# Reading the interface between a minibinder and a tRNA methyltransferase

The binder covered a patch of target where a helix lay beside β-strands and a loop, mixing polar side chains with aromatic and aliphatic ones. This surface belonged to tRNA1(Val) (adenine(37)-N6)-methyltransferase from a Crocinitomicaceae bacterium.

Target sequence: MVEKSYKPFQFKQFSIHQNNAAMKIGTDGILLGAWANTYKSKNIIDIGTGTGVIAIMQCQKNKKAFVDAIEISHQACIDAQNNINNCPWEKRIQLYECNLKKFIPIKKYDHIISNPPFFINSLSPENNERKKARHTEFLSYLDIMNFSLKYLSENGKTSIILPVKEGEKCILSSSKCNLHLTKKCYVKPKAHKNSHRLLLEFSKTKTDCIISHLIIENNERHDYTKEYKEITKNFYTIF

Starting minibinder, 67 residues: MREIEEDEAKRILRKLEPPEFLKEQFDMHLKRLKEAEEKGDEKDIKYHIQRVQNLIAHYERWLEENK

This is the structural model for those sequences.
Amino acid sequence: MVEKSYKPFQFKQFSIHQNNAAMKIGTDGILLGAWANTYKSKNIIDIGTGTGVIAIMQCQKNKKAFVDAIEISHQACIDAQNNINNCPWEKRIQLYECNLKKFIPIKKYDHIISNPPFFINSLSPENNERKKARHTEFLSYLDIMNFSLKYLSENGKTSIILPVKEGEKCILSSSKCNLHLTKKCYVKPKAHKNSHRLLLEFSKTKTDCIISHLIIENNERHDYTKEYKEITKNFYTIF
Amino acid sequence: MREIEEDEAKRILRKLEPPEFLKEQFDMHLKRLKEAEEKGDEKDIKYHIQRVQNLIAHYERWLEENK
């Protein structure tokens, strides 16, 4: 079996190395990082930062934001810190290797952003036990919502990307507490396919929810839509 | 240096104690730093030193916010 190698991912203004992290950069993180409206945020937290890509993106978008980046995986944190050290904005990003549930911030955040991992079920008993352990240790949308209830400022926003099924459950959970859905974007991988992700924005202040749609590719691979190019053009070198 | 009433001194001392989060983080990274030094793992040594430096900065910031 041929082992895959991981080359650095090059963006216009920074690069991401992912030699130690189990999770690679994917479309979800870049899309969320670009989509989140953090342009006027001062204190941002990236929960489950992985390689640090979302945190670094916020600093590119916003010249004054300070970003806390939370990650429980030691190997991911090694990559994230290396990526932070090599980006132009390292002094505005602070990485913490910790469980979110134990993290105590200095102040509330005006933007909370997360591309949390999700666990795919397996039929084996061993995988069921690992699923239970991973669910206890895994960053879930409920953990992000609970953190938001405690530490989101009154005018702050929480931005999250989830698979459609988990995103709908997240919305239902928020309706039972003081977090209100303010944006819901249906994301299709290609024009002819069903939505596979939801981009969600929540606030402590109730407003009408803005519903939107985004298609990443037209019909063929690498044939990106105008909308996807526009939202990501400041990051991807090919746009 | 001005004299401090007993109640004010107690309040200041409570503010000077770092949060449990920081104590646990310091203990974890210092332990891992020692382990990395024993292994000669220079990448992990550099990583944990940077974590400790960041935690010191966090504690200093916490002290300012609780002045």
């Amino acid at each position: 079996m041929v082992e895959k190698s991981y080359k650095p991912f090059q963006f216009k203004q920074f690069s991401i190395h992912q030699n130690n992290a189990a999770m690679k950069i994917g479309t979800d993180g870049i899309l969320l990082g670009a989509w989140a409206n953090t342009y006027k945020s001062k204190n941002i937290i990236d929960i489950g930062t992985g390689t640090g890509v979302i945190a670094i993106m916020q600093c590119q978008k916003n010249k004054k934001a300070f970003v806390d980046a939370i990650e429980i995986s030691h190997q991911a944190c090694i990559d994230a810190q290396n990526n932070i050290n090599n980006c132009p904005w390292e002094k505005r990003i602070q990485l913490y290797e910790c469980n979110l549930k134990k993290f105590i911030p200095i102040k509330k955040y005006d933007h909370i952003i997360s591309n949390p991992p999700f666990f795919i079920n397996s039929l084996s008993p061993e995988n069921n036990e690992r699923k239970k352990a991973r669910h206890t240790e895994f960053l879930s949308y409920l953990d992000i919502m609970n953190f938001s209830l405690k530490y989101l400022s009154e005018n702050g926003k929480t931005s999250i990307i989830l698979p459609v099924k988990e995103g709908e459950k997240c919305i239902l959970s928020s309706s039972k507490c003081n977090l209100h859905l303010t944006k819901k974007c249906y994301v299709k991988p290609k024009a002819h396919k069903n939505s596979h992700r939801l981009l969600l924005e929540f606030s402590k202040t109730k407003t009408d929810c803005i519903i939107s749609h985004l298609i990443i590719e037209n019909n063929e691979r690498h044939d990106y839509t105008k909308e996807y190019k526009e939202i990501t053009k400041n990051f991807y070198t090919i746009f | 240096m001005r004299e401090i009433e007993e109640d004010e001194a107690k309040r200041i001392l409570r503010k000077l104690e770092p949060p449990e989060f920081l104590k646990e983080q310091f203990d974890m990274h210092l332990k891992r730093l020692k382990e990395a030094e024993e292994k000669g793992d220079e990448k992990d040594i550099k990583y944990h030193i940077q974590r400790v430096q960041n935690l010191i900065a966090h504690y200093e910031r916490w002290l300012e916010e609780n002045k």

All structures and outcomes here were predicted by a model and remain unverified by experiment. Each design was made from, and compared with, the best so far, called the reference.

## 1. F21D

F21D came out far behind the starting design in the prediction. Phe21, in binder helix 2, had rested against the target's Tyr96, Cys98, Phe103 and Ile104. With aspartate, the binder could not be placed reliably, plausibly because a small charged group suited this hydrophobic patch poorly.

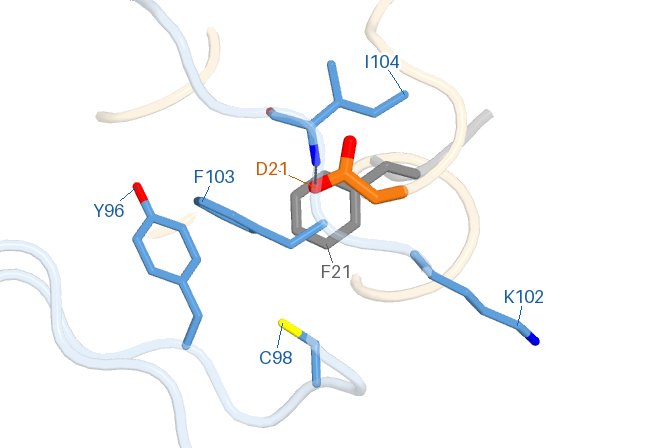
F21D near target Tyr96, Phe103 and Ile104, with the old side chain gray, the new one orange and target residues blue. In every panel, a dashed line is a polar contact in that particular model; only those that persist from model to model count as bonds in the text.

## 2. Y47F+R51I

Y47F+R51I, in binder helix 3, left the prediction essentially unchanged. Phenylalanine kept the ring's packing but lost the hydrogen bond to target Glu97. Isoleucine touched target Leu95 without arginine's hydrogen bonds. A new bond from binder Asn54 to target Gln81 may have compensated.

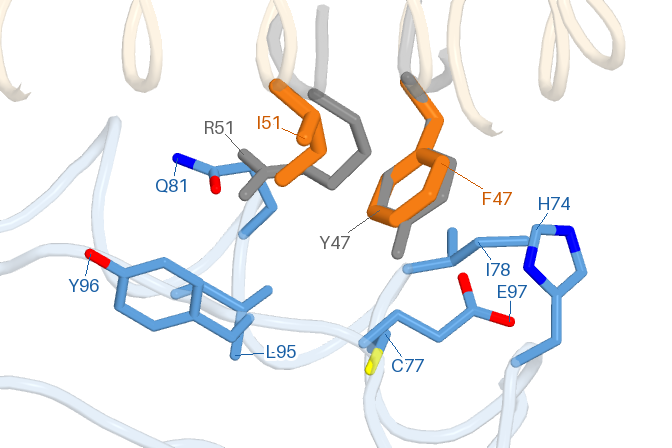
Y47F+R51I beside target Gln81, Leu95 and Glu97.

## 3. D44M

With D44M, in helix 3, the modelled interaction got much stronger, and this design became the reference. Aspartate had hydrogen-bonded to target His74, whereas methionine lay against target Ile78, suggesting a benefit from covering nonpolar surface. Binder helix 2 also gained contacts with target Tyr96 and Glu97, although binder Tyr47 lost some of its own.

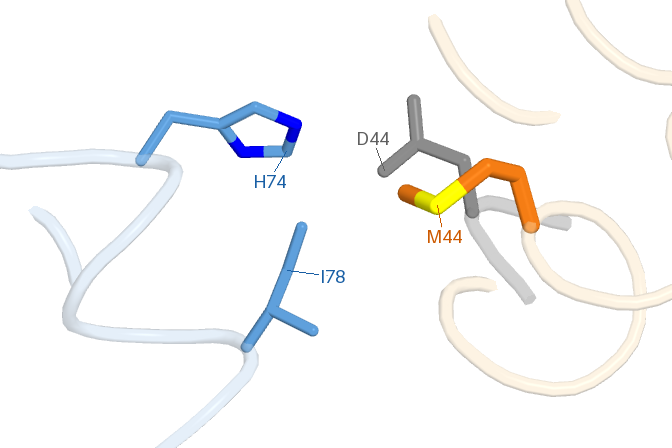
D44M with target His74 and Ile78.

## 4. R51W

R51W was expected to hurt greatly. Binder Arg51 had stretched along target Gln81 and Leu95, hydrogen-bonding to the Leu95 backbone. A rigid indole may have been harder to accommodate, but no dependable pose emerged to show why.

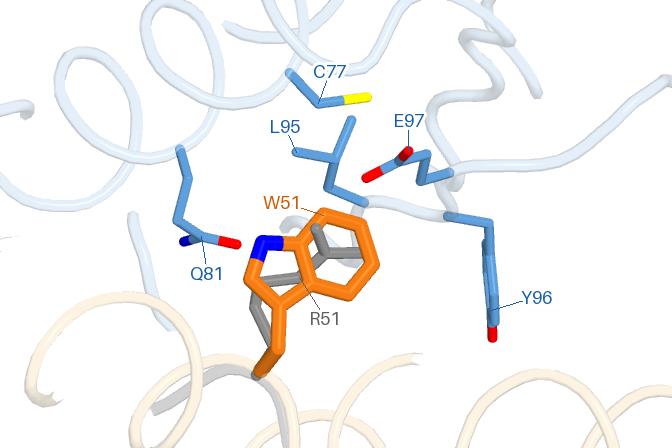
R51W near target Gln81 and Leu95.

## 5. K43R

K43R, in helix 3, came out level in the prediction and was not kept. Lysine's salt bridge to target Glu3 gave way to a glancing contact with target Ile78, so that bridge probably contributed little.

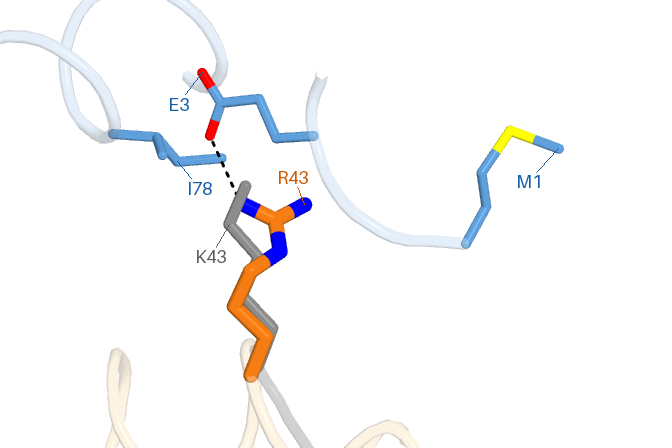
K43R with target Met1, Glu3 and Ile78.

## 6. M44L+Q50T

The modelled interaction got much weaker with M44L+Q50T, both in helix 3. Leucine only grazed target Ile78, where methionine had packed. Threonine still met target Gln81 but lacked glutamine's hydrogen bonds to target Asn85 and Glu90. Reduced reach at either position could have been responsible.

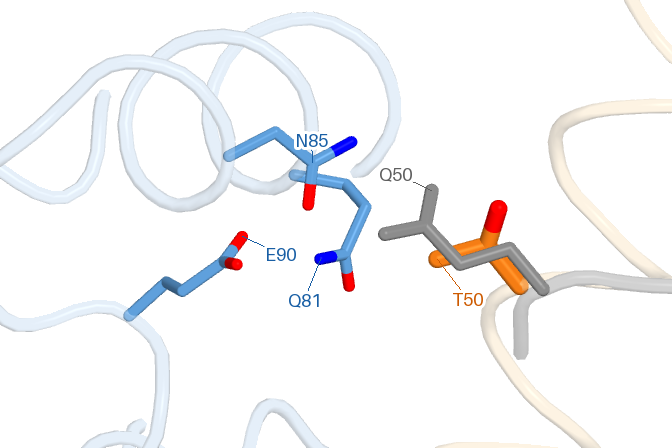
Q50T with target Gln81, Asn85 and Glu90.

## 7. E5L

E5L was expected to help and joined D44M in the reference. Neither side chain at this helix 1 position made lasting contact with the target. Elsewhere, binder Tyr47 gained packing on target Cys77, and binder Tyr59 on target Ile106, while other contacts disappeared. Any benefit was presumably indirect; the contacts did not explain it.

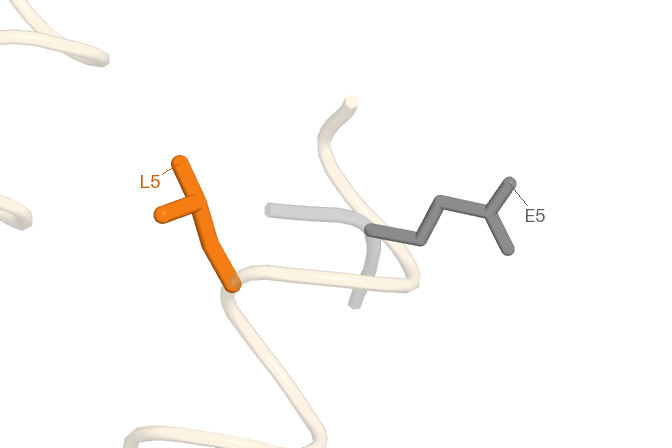
E5L, with the old binder laid onto the new pose and no target residue near enough to draw.

## 8. Y47L+R51W

Y47L+R51W came out behind in the prediction. Leucine retained target Ile78 and Gln81 but missed Cys77. Tryptophan spread across target Cys77, Gln81, Leu95 and Glu97 and preserved the backbone hydrogen bond. Its wider contact did not yield a better design, though the two replacements' effects could not be separated.

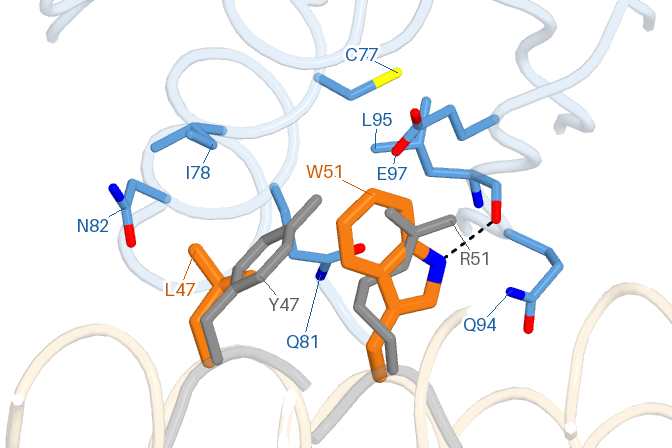
Y47L+R51W among target Cys77, Ile78, Gln81, Leu95 and Glu97.

## 9. R32Y

R32Y, in helix 2, made the modelled interaction much weaker. Arginine had formed a salt bridge with target Glu97 and a hydrogen bond with target His74. Tyrosine kept only the packing against His74, which suggested that the charged, hydrogen-bonding tip mattered.

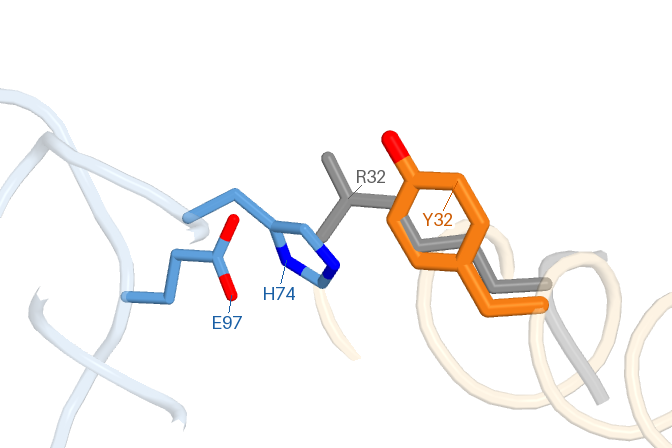
R32Y beside target His74 and Glu97.

## 10. H58F

The prediction put H58F, in helix 3, far behind. Histidine had hydrogen-bonded to target Tyr96 while touching Phe66 and Gln94. Phenylalanine, unable to make that bond, settled against target Tyr96, Phe103 and Ile106, and binder Phe21 lost contact with target Tyr96 and Cys98. The polar ring may have helped to position the surrounding interface.

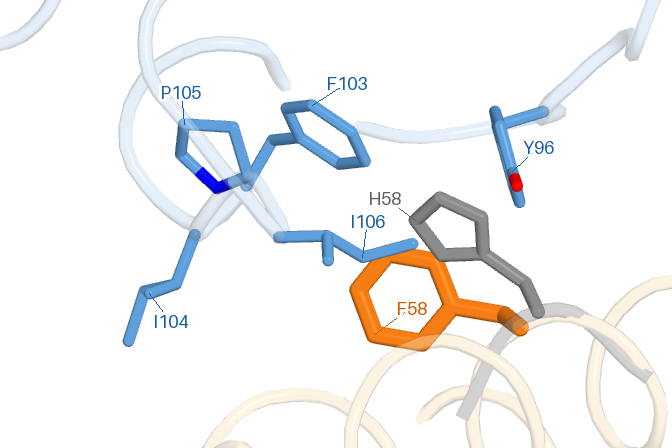
H58F near target Tyr96, Phe103 and Ile106, with the old binder laid onto the new pose.

## 11. Y47F+N54G

Y47F+N54G was expected to hurt substantially. Phenylalanine reproduced tyrosine's packing, and binder Asn54 had only brushed target Gln81 and Gln94, so their direct contacts explained little. Glycine might have loosened helix 3, consistent with binder His58 parting from target Phe66 and Gln94, but it was never tried alone.

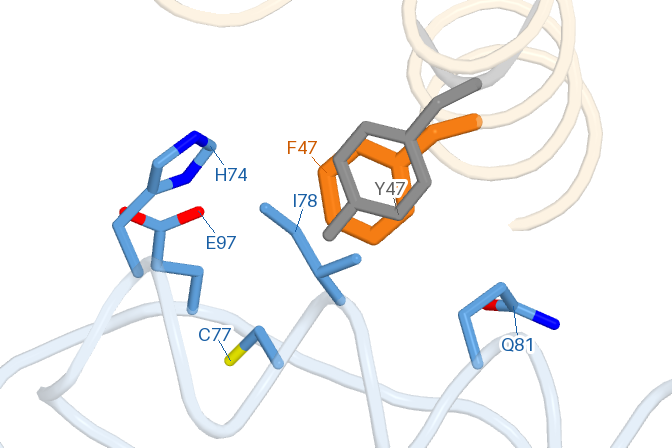
Y47F beside target Cys77, Ile78 and Gln81.

## 12. Q50N+W62Y

Q50N+W62Y, both in helix 3, came out ahead in the prediction, and both replacements entered the reference. Asparagine kept the hydrogen bond to target Asn85 while leaving target Gln81, which now bonded to binder Arg51. Tyrosine stayed against target Ile106 without tryptophan's backbone hydrogen bond. The smaller side chains may have fitted more comfortably, but neither could be credited separately.

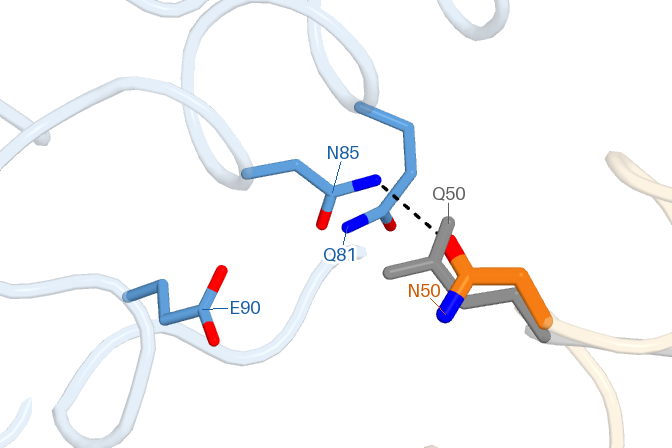
Q50N with target Gln81, Asn85 and Glu90.

## 13. Q25F+N50H

With Q25F+N50H, the modelled interaction got much weaker. In helix 2, phenylalanine exchanged glutamine's hydrogen bond to the target's Glu97 backbone for packing on Tyr96 and Glu97. Histidine kept the bond to target Asn85 and added packing. An unsatisfied backbone group, or crowding at binder position 50, could have outweighed those additions.

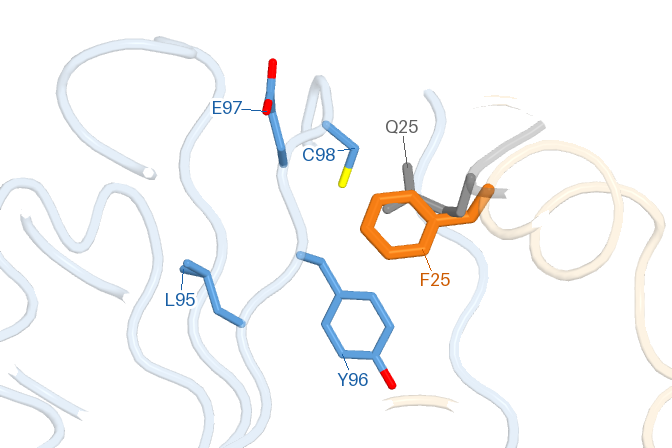
Q25F near target Tyr96 and Glu97.

## 14. L55W

L55W, in helix 3, fell far behind in the prediction. Leucine had rested on target Tyr96, and tryptophan also reached Gln94. Although helix 2 gained contacts, binder Phe21, His58 and Tyr59 each lost some packing, as if the bulky ring had shifted its surroundings.

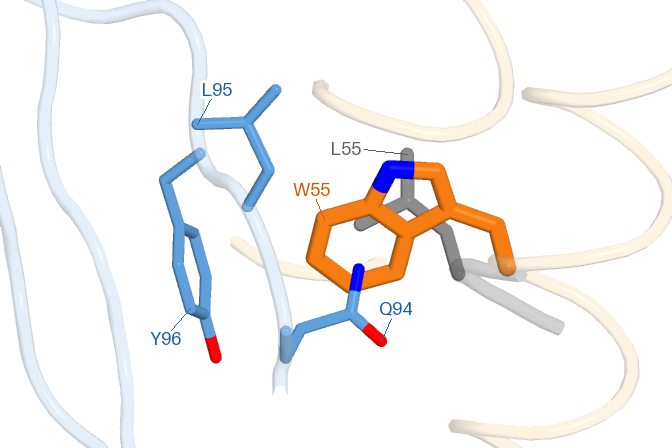
L55W with target Gln94, Leu95 and Tyr96.

## 15. L55Y

L55Y was expected to hurt badly. Tyrosine kept leucine's contact with target Tyr96, adding Gln94 and a hydrogen bond to the Leu95 backbone. As with tryptophan, however, binder Tyr59 left target Tyr96 and binder Phe21 left target Lys102. Both results suggested limited room here.

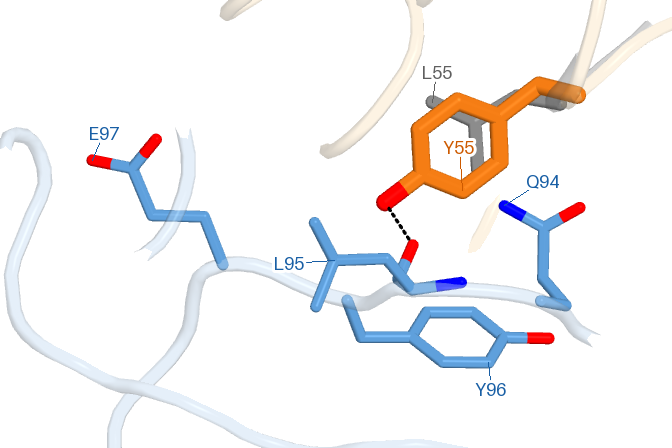
L55Y alongside target Gln94, Leu95 and Tyr96.

## 16. Q25F+Y62W

Q25F+Y62W came out far behind in the prediction. Binder Gln25 had bonded to the target's Glu97 backbone, and binder Tyr62 had covered target Ile106. The new complex was too uncertain to interpret. Both designs containing Q25F fared poorly, casting suspicion on it without isolating it.

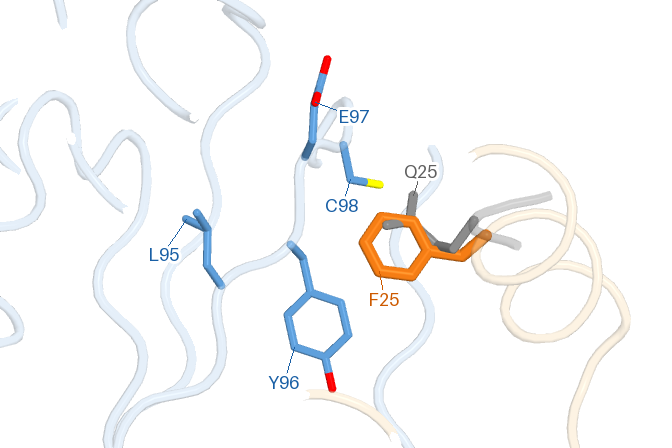
Q25F beside target Leu95, Tyr96, Glu97 and Cys98.

## 17. M28L+R51M

M28L+R51M weakened the modelled interaction. Leucine in helix 2 preserved the contact with target Glu97. Methionine in helix 3 followed arginine's packing along target Gln81 and Leu95 but hydrogen-bonded to neither. That loss was a plausible cause, although M28L may have contributed.

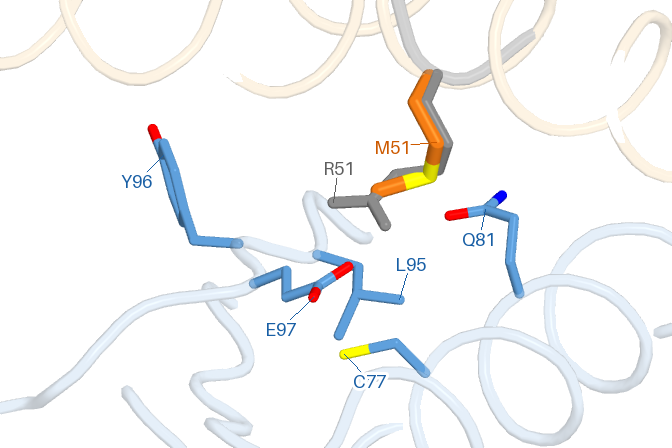
R51M near target Gln81 and Leu95.

## What this target wants from a binder

Design 12, carrying E5L+D44M+Q50N+W62Y, was the best overall. It came out far ahead of the start in the prediction, with a confidently modelled interface.

Final sequence: MREILEDEAKRILRKLEPPEFLKEQFDMHLKRLKEAEEKGDEKMIKYHINRVQNLIAHYERYLEENK

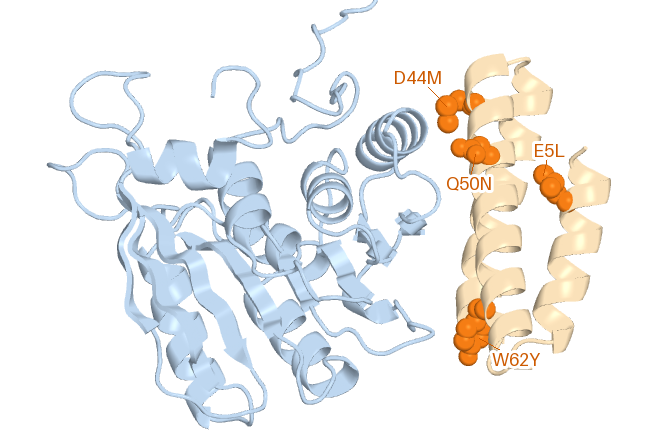
The final complex, with the target pale blue, the binder pale orange and the side chains changed by E5L+D44M+Q50N+W62Y as orange spheres.

Binder helices 2 and 3 carried the interface. For packing, the predictions favored an aromatic Phe21 on the target's Tyr96–Phe103–Ile104 patch, a flexible, nonpolar Met44 on target Ile78, and a modestly sized Leu55 on target Tyr96. The ring of binder Tyr47 lay along the target helix, while binder Tyr59 and Tyr62 covered target Ile106. Away from the interface, leucine was preferred to glutamate at binder position 5.

At polar sites, the predictions favored a positively charged Arg32 opposite target Glu97 and a hydrogen-bonding His58 beside target Tyr96. Paired replacements gave less certain support for the binder's amides, Gln25 at the target's Glu97 backbone and Asn50 at its Asn85. Binder Arg51 suited target Gln81 and Leu95, although isoleucine was tolerated alongside Y47F.

The predictions argued against aspartate at binder position 21, tryptophan at 51, large rings at 55, tyrosine at 32, phenylalanine at 58 and, more tentatively, phenylalanine at 25 or glycine at 54. They generally favored matching each site's size and polarity over simply adding contacts.